The target is a thiolation domain from Actinomycetes: MNLQDQKAPDRVAVLTEIWRKVLGKPDLDENSDLFENDGSSLHVLQITGMIHDALGVDVKLRHVFSYTSPRSLSDFLEGELGQGDTGANGTRK

The starting design was a 65-residue minibinder: SEGEVVDALLDELTDIIFNPPKDKRRALRQLRSRVRVAKRMAEGSGDVESVKLANGALEIINSLL

This is the structural model for those sequences.
């Protein structure tokens, strides 16, 4: 399965599950802030590793420190990477 | 700017973690010293976001040492 072609909704779901697993809180949703849910800087490091394993994407620590919910990080990744977005002038037919 | 300095230090931390040098602990101690300096400068300039990022970096470094 090629995770590099995942759509944004699938990315949000994967990131939400990562938050749930890392923080040990199965009821978190895509808007749950990691630091408001007992997250620490060590959890940030764990999240980056799990993102690499699940999505094949190398996120920087500063991005997880800045985009602290699954949805906010997903939105940042979609805009910053550009390669997973088919919109705008970069659309290929 | 203080944001650019802290960003570069976070990039160095990431590199040490995912591409560790032979003497990882020395690299982390040296990086920690540089992060502490950058944090003090960010505090002096009122750069709240850079202070936050520097604190996060210090927590990670200290947990790895």
């Amino acid at each position: 399965m090629n995770l590099q072609d995942q759509k944004a909704p699938d990315r949000v779901a994967v990131l939400t599950e990562i938050w749930r697993k890392v923080l040990g809180k199965p009821d978190l949703d895509e808007n749950s802030d990691l630091f408001e849910n007992d997250g620490s800087s060590l959890h940030v490091l764990q999240i980056t590793g799990m993102i690499h394993d699940a999505l094949g994407v190398d996120v920087k620590l500063r991005h997880v420190f800045s985009y602290t919910s699954p949805r906010s990080l997903s939105d940042f990744l979609e805009g910053e990477l550009g390669q997973g977005d088919t919109g705008a002038n970069g659309t290929r037919k | 700017s203080e944001g650019e300095v802290v960003d570069a230090l976070l990039d160095e931390l990431t590199d040490i973690i995912f591409n560790p040098p032979k003497d990882k602990r020395r690299a982390l101690r040296q990086l920690r010293s540089r992060v502490r300096v950058a944090k003090r400068m960010a505090e002096g300039s009122g750069d709240v976001e850079s202070v936050k990022l520097a604190n996060g970096a210090l927590e990670i470094i200290n947990s790895l040492l």

The site was a mostly helical patch on the target, with a hydrophobic surface formed by Leu42, Leu45, Leu61 and Phe65. It also included the positively charged Lys60 and Arg62, along with Phe35, Ser41, Thr48, Gly49 and His52. The binder met it with helices 1 and 3.

All structures and effects on binding described here were computed, not measured. Each trial made substitutions in the best binder so far, called the template, and was compared with it.

## Trial 1: D11F

Binder Asp11, in helix 1, formed salt bridges with target Lys60 and Arg62. With phenylalanine there, predicted affinity fell. The ring found no lasting partner, so the substitution apparently gave up charge pairing for nothing.

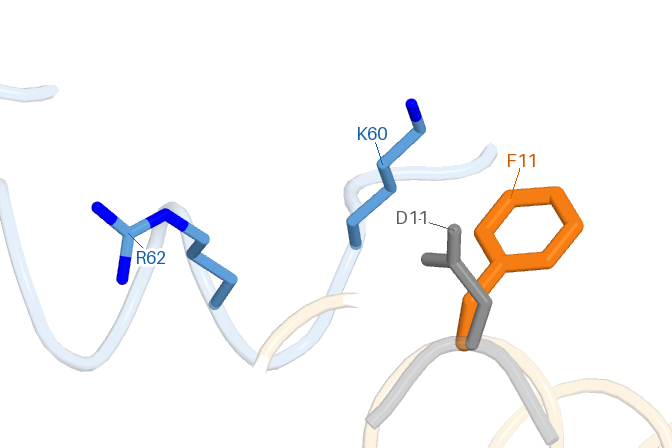
D11F beside target Lys60 and Arg62, with the old side chain gray, the new one orange and target residues blue. Only one of the repeated predictions is pictured each time, with dashes for its possible hydrogen bonds; only those that persist from model to model count as bonds in the text.

## Trial 2: L13R/S63D

Binder Leu13 in helix 1 rested against target Leu61, and Ser63 in helix 3 against target Leu42. The pair was computed to be highly unfavorable, and the complex could not be modelled reliably. Placing charges against leucines was probably costly, though either substitution could have been responsible.

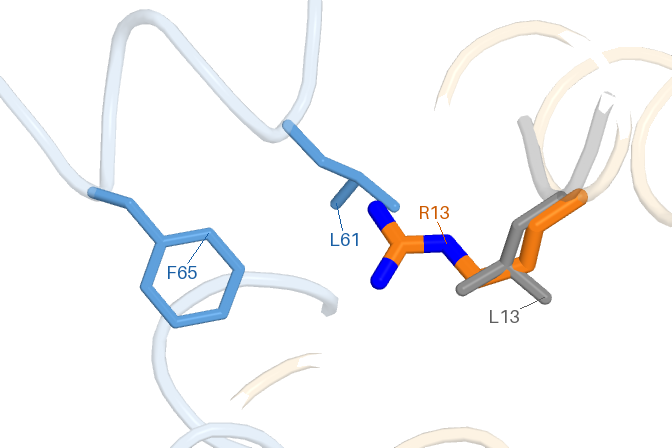
L13R laid onto the template's pose, with target Leu61 and Phe65.

## Trial 3: I60T

Binder Ile60, in helix 3, sat among target Ser41, Leu45, Leu61 and Phe65. Threonine was predicted to weaken binding greatly and left the binder's placement uncertain. It is branched like isoleucine but smaller and polar, likely a poor match for the hydrophobic middle of the site.

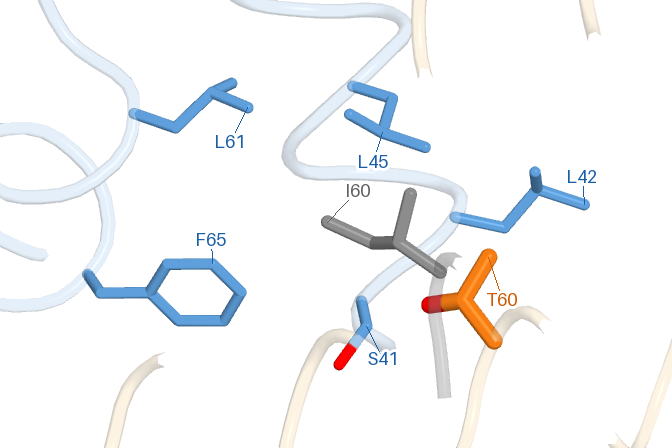
I60T with target Ser41, Leu42, Leu45, Leu61 and Phe65.

## Trial 4: K24R

Binder Lys24, in helix 2, had no persistent contact with the target. Arginine was predicted to be neutral and was not kept. It made no contact either, as one would expect away from the interface. Binder Leu13 lost its contact with target Leu61, at no evident cost.

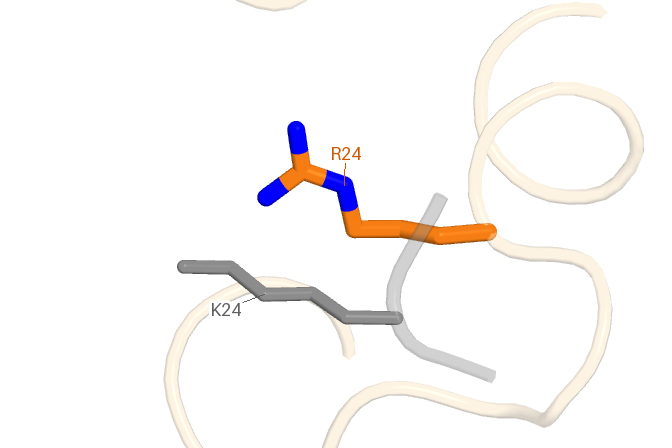
K24R, with no target residue near enough to draw.

## Trial 5: K52F

Binder Lys52, in helix 3, only grazed target Phe65. Predicted affinity rose with phenylalanine, and this variant became the template. The new ring lay against target Phe35 and Phe65, suggesting that it extended the hydrophobic interface onto aromatic surface the lysine had left largely unused.

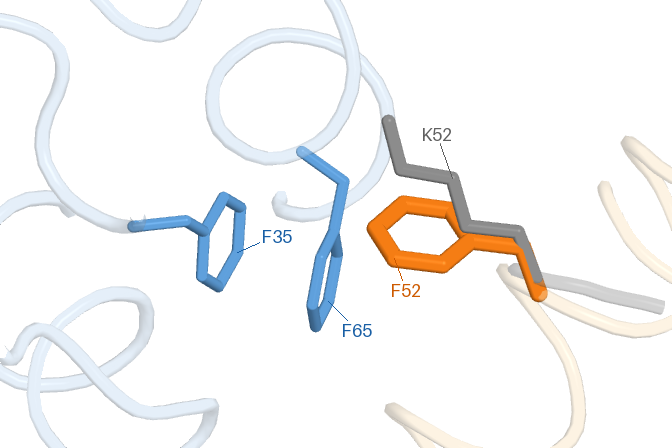
K52F beside target Phe35 and Phe65.

## Trial 6: G56V/E59H

In binder helix 3, Gly56 lay just within reach of target Ser41 and Phe65, while Glu59 hydrogen-bonded to that serine. The predicted effect was strongly negative. Val56 contacted target Phe65, but His59 had no stable partner. Helix 1 gained contacts with target Leu45 and Gln46 while losing others with Leu61 and Arg62, and binder Phe52 left target Phe35. The added bulk, the missing hydrogen bond or both may have shifted the binder.

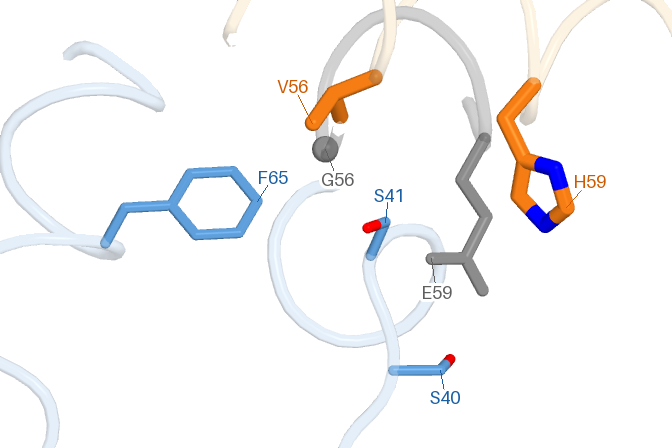
G56V/E59H near target Ser40, Ser41 and Phe65.

## Trial 7: F52W/I60L

Binder Phe52 touched target Phe35 and Phe65, and binder Ile60 touched target Ser41, Leu45 and Phe65. Together the substitutions were computed to be unfavorable. On the target, Trp52 kept only Phe35, while Leu60 met Ser41, Leu42, Leu45 and Leu61. Both had let go of Phe65, a plausible reason for the decline.

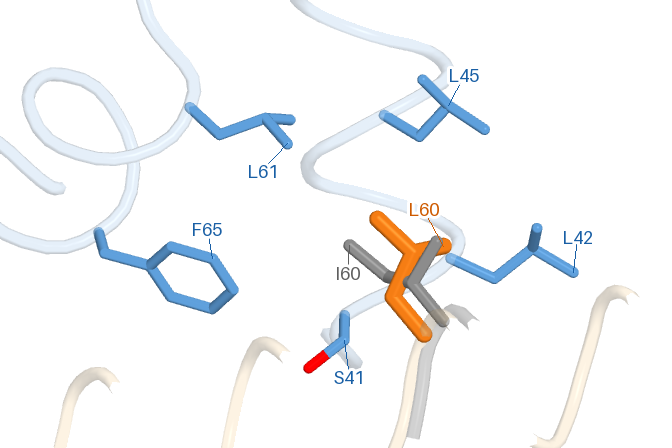
I60L among target Ser41, Leu42, Leu45, Leu61 and Phe65.

## Trial 8: T14L

Binder Thr14, in helix 1, made only glancing contact with target Leu61. Leucine was predicted to strengthen binding and joined Phe52 in the template. It settled against target Thr48 and Leu61, probably because the longer nonpolar side chain filled space that threonine had left open.

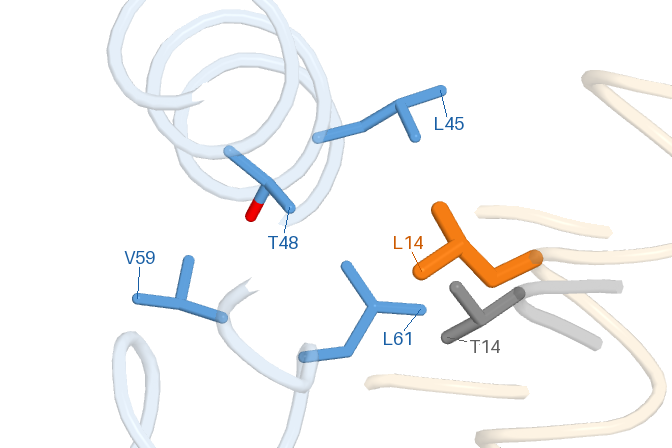
T14L with target Leu45, Thr48, Val59 and Leu61.

## Trial 9: D11Y

In this template, binder Asp11 lay against target Lys60 and formed a salt bridge with it. Predicted affinity fell sharply with tyrosine, and no dependable binding mode emerged. As with phenylalanine, an aromatic ring seemed unable to stand in for the negative charge.

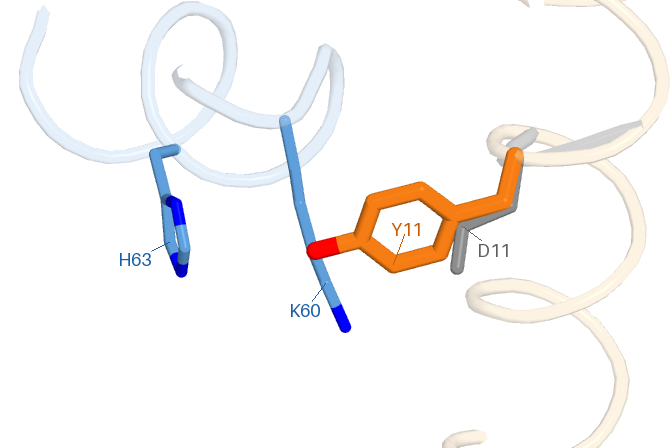
D11Y laid onto the template's pose, with target Lys60 and His63.

## Trial 10: L14T/E49K

Binder Leu14 contacted target Thr48 and Leu61, while Glu49 in helix 3 brushed target Ser66. The predicted effect was strongly positive, and both substitutions were carried forward.

The restored Thr14 leaned on target Lys60 and hydrogen-bonded to the backbone of target Leu61, while Lys49 made no lasting contact. Binder Asp11 regained its salt bridge with target Arg62, and binder Phe18 and Glu59 reached target Thr48 and Leu42, respectively. Binder Asp7, Leu10 and Phe52 lost their respective contacts with target Lys60, Leu61 and Phe65.

This variant differed from the trial 5 design only by E49K, so the gain over that design belonged to Lys49. Direct contacts did not explain it, though the charge reversal may have altered how the binder sat.

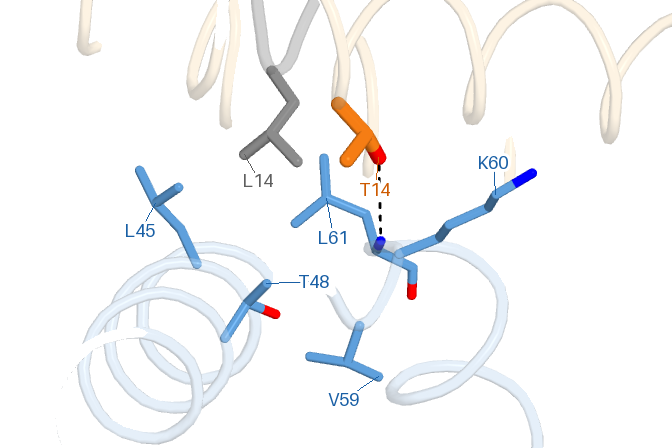
L14T with target Leu45, Thr48, Val59, Lys60 and Leu61.

## Trial 11: D7T/T14I

In binder helix 1, Asp7 touched target Arg62, and Thr14 bonded to the backbone of target Leu61. The pair was predicted to be highly deleterious, with no trustworthy model of the complex. Isoleucine lacks the hydroxyl for such a bond, but leucine had done well there in an earlier template, so the cause remained uncertain.

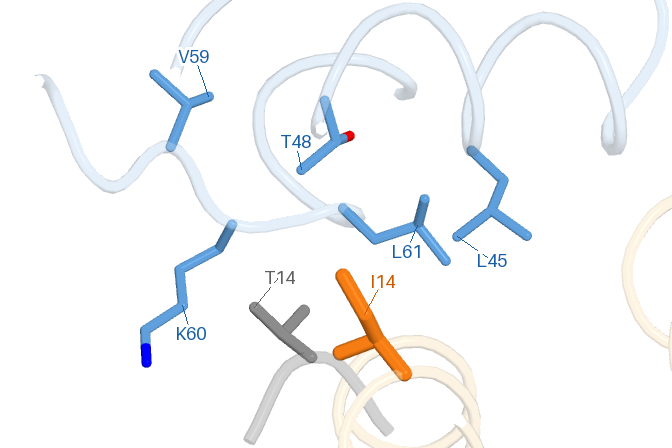
T14I with target Leu45, Thr48, Val59, Lys60 and Leu61.

## Trial 12: I60L

Binder Ile60, this time changed alone, contacted target Ser41, Leu45, Leu61 and Phe65. Predicted affinity dropped steeply. Leucine again gained target Leu42 and lost Phe65, and new helix 1 contacts with target Leu61 and Leu45 did not compensate. Since the two side chains are isomers, the position appeared to demand a particular shape as well as hydrophobicity.

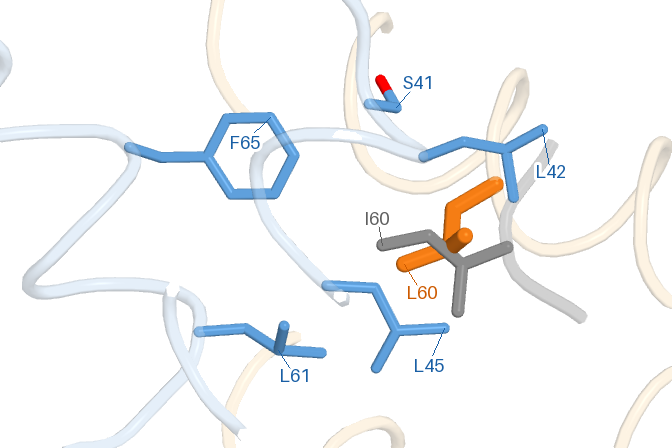
I60L with target Ser41, Leu42, Leu45, Leu61 and Phe65.

## Trial 13: L53F

Binder Leu53, in helix 3, lay against target Phe65. Phenylalanine was computed to be unfavorable. It kept the same partner, so the contacts offered no explanation; perhaps the larger, flatter side chain fitted less comfortably.

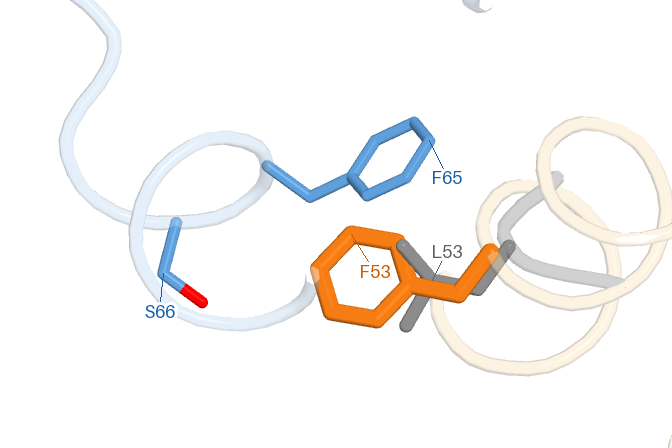
L53F beside target Phe65 and Ser66.

## Trial 14: L10V/D11W

Binder Leu10, in helix 1, rested on target Arg62 and Phe65, and its neighbour Asp11 paired with target Lys60 and Arg62. These substitutions were predicted to weaken binding severely, and the binder could not be placed with confidence. This fitted the earlier aromatic replacements of Asp11, although shortening Leu10 may have contributed.

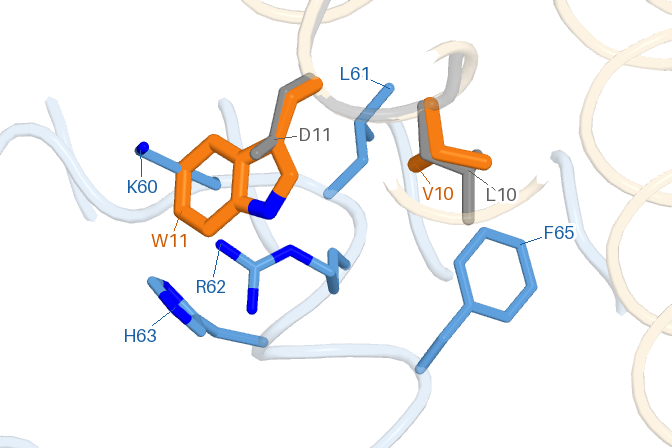
L10V/D11W laid onto the template's pose, with target Lys60, Leu61, Arg62, His63 and Phe65.

## Trial 15: L13M/L64V

Binder Leu13 contacted target Leu61, while Leu64 in helix 3 skimmed target Leu45. The predicted effect was large and negative. Met13 only brushed its partner, Val64 had none, and binder Thr14 lost its hydrogen bond, although binder Phe18, Phe52 and Ser63 gained contacts. One or both leucines probably helped seat the helices.

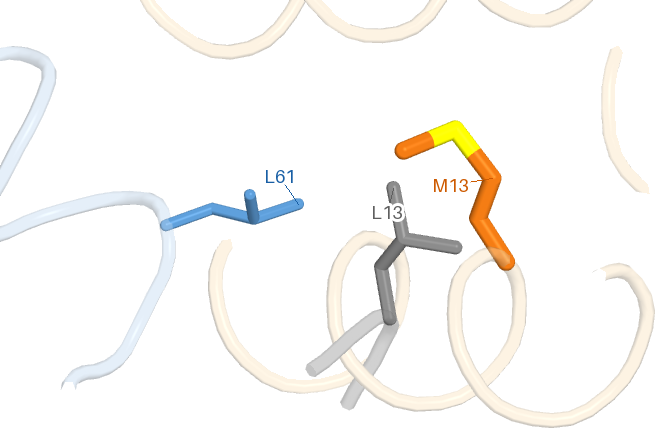
L13M beside target Leu61.

## Trial 16: D7N/I17V

In binder helix 1, Asp7 touched target Arg62 and Ile17 touched target Leu45. Predicted affinity was essentially unchanged, and the template was retained. Asn7 still met the arginine, Val17 hardly reached the leucine, and binder Thr14 added packing against target Leu61. Neither the charge at position 7 nor the extra carbon at 17 seemed essential.

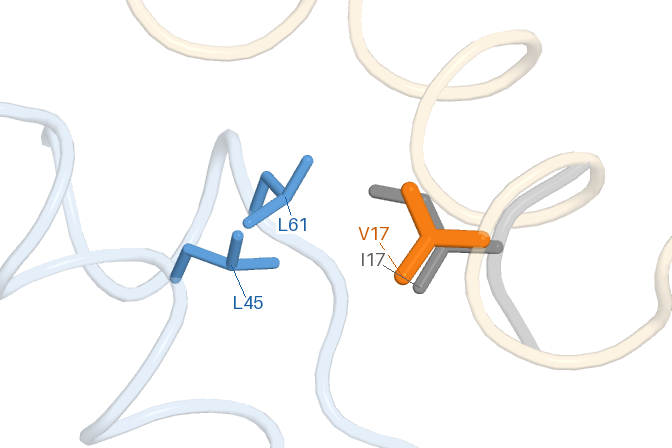
I17V near target Leu45 and Leu61.

## Trial 17: L10K/E59D

Binder Leu10 lay against target Arg62 and Phe65, while binder Glu59 hydrogen-bonded to target Ser41 and touched Leu42. The combination was computed to be very unfavorable and gave no reliable arrangement. Lysine might have been repelled by the arginine, and aspartate might have fallen short of the serine, but neither was tested alone.

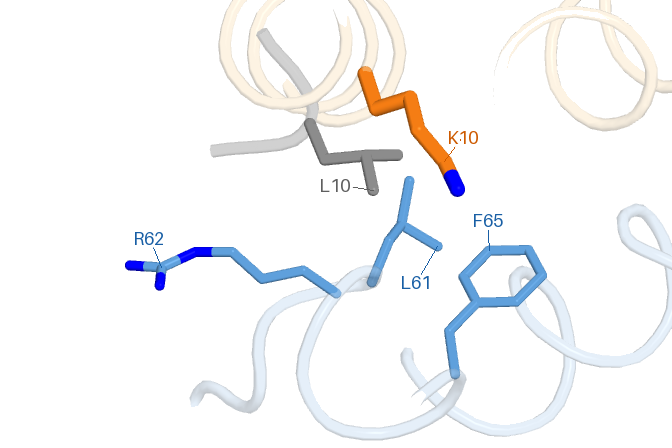
L10K with target Leu61, Arg62 and Phe65.

## Trial 18: F18H

Binder Phe18, in helix 1, covered target Thr48, Gly49 and His52. Histidine was predicted to be strongly deleterious. It held no stable contact, and binder Thr14 lost its hydrogen bond as other contacts rearranged. A large nonpolar ring probably suited the shallow surface over the glycine and anchored this end of the helix.

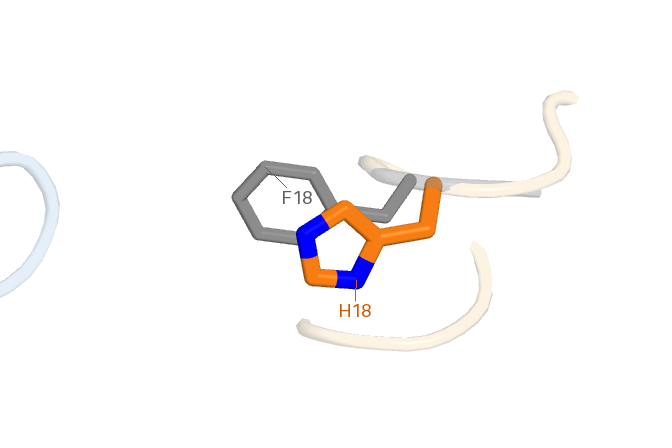
F18H with the old binder laid onto the new pose and no target residue near enough to draw.

## Trial 19: E59F

Binder Glu59 rested against target Ser41 and Leu42, hydrogen-bonding to the serine. With phenylalanine, predicted affinity fell a long way, and the binding mode became uncertain. The ring could not supply that hydrogen bond, which was the likeliest explanation.

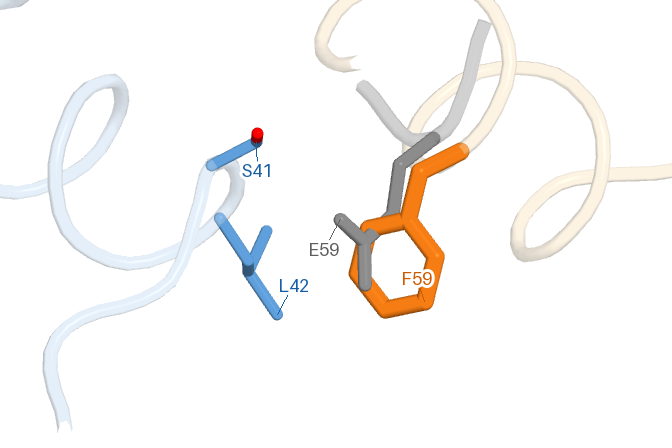
E59F beside target Ser41 and Leu42.

## The final design and what the target wants

The best design overall came from trial 10. It differed from the start by E49K/K52F, had much higher predicted affinity, and gave a confidently modelled interface.

Its sequence was: SEGEVVDALLDELTDIIFNPPKDKRRALRQLRSRVRVAKRMAEGSGDVKSVFLANGALEIINSLL

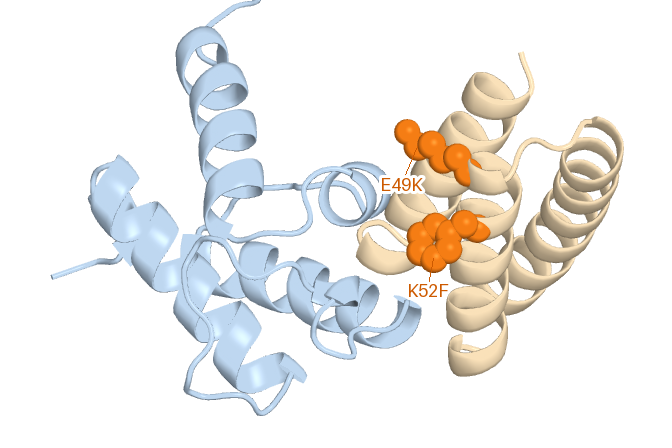
The final complex, with the target pale blue, the binder pale orange and the side chains that differ from the start as orange spheres.

The predictions favored a closely fitted hydrophobic centre, with binder Ile60 against target Leu45, Leu61 and Phe65, supported by leucines at binder positions 10, 13 and 53. Around it, they favored binder Phe18 over target Gly49 and binder Phe52 against target Phe35. The preferred polar residues were Asp11 for target Lys60 and Arg62, Glu59 for target Ser41 and, in the final design, Thr14 for the backbone of target Leu61. Binder Lys49 helped without a direct contact, while positions 7, 17 and 24 tolerated conservative substitutions.

The predictions argued against aromatic rings in place of binder Asp11, Glu59 or Leu53, against histidine at position 18, and against polar or charged side chains facing the target's leucines. At binder position 60, even leucine was a substitution to avoid.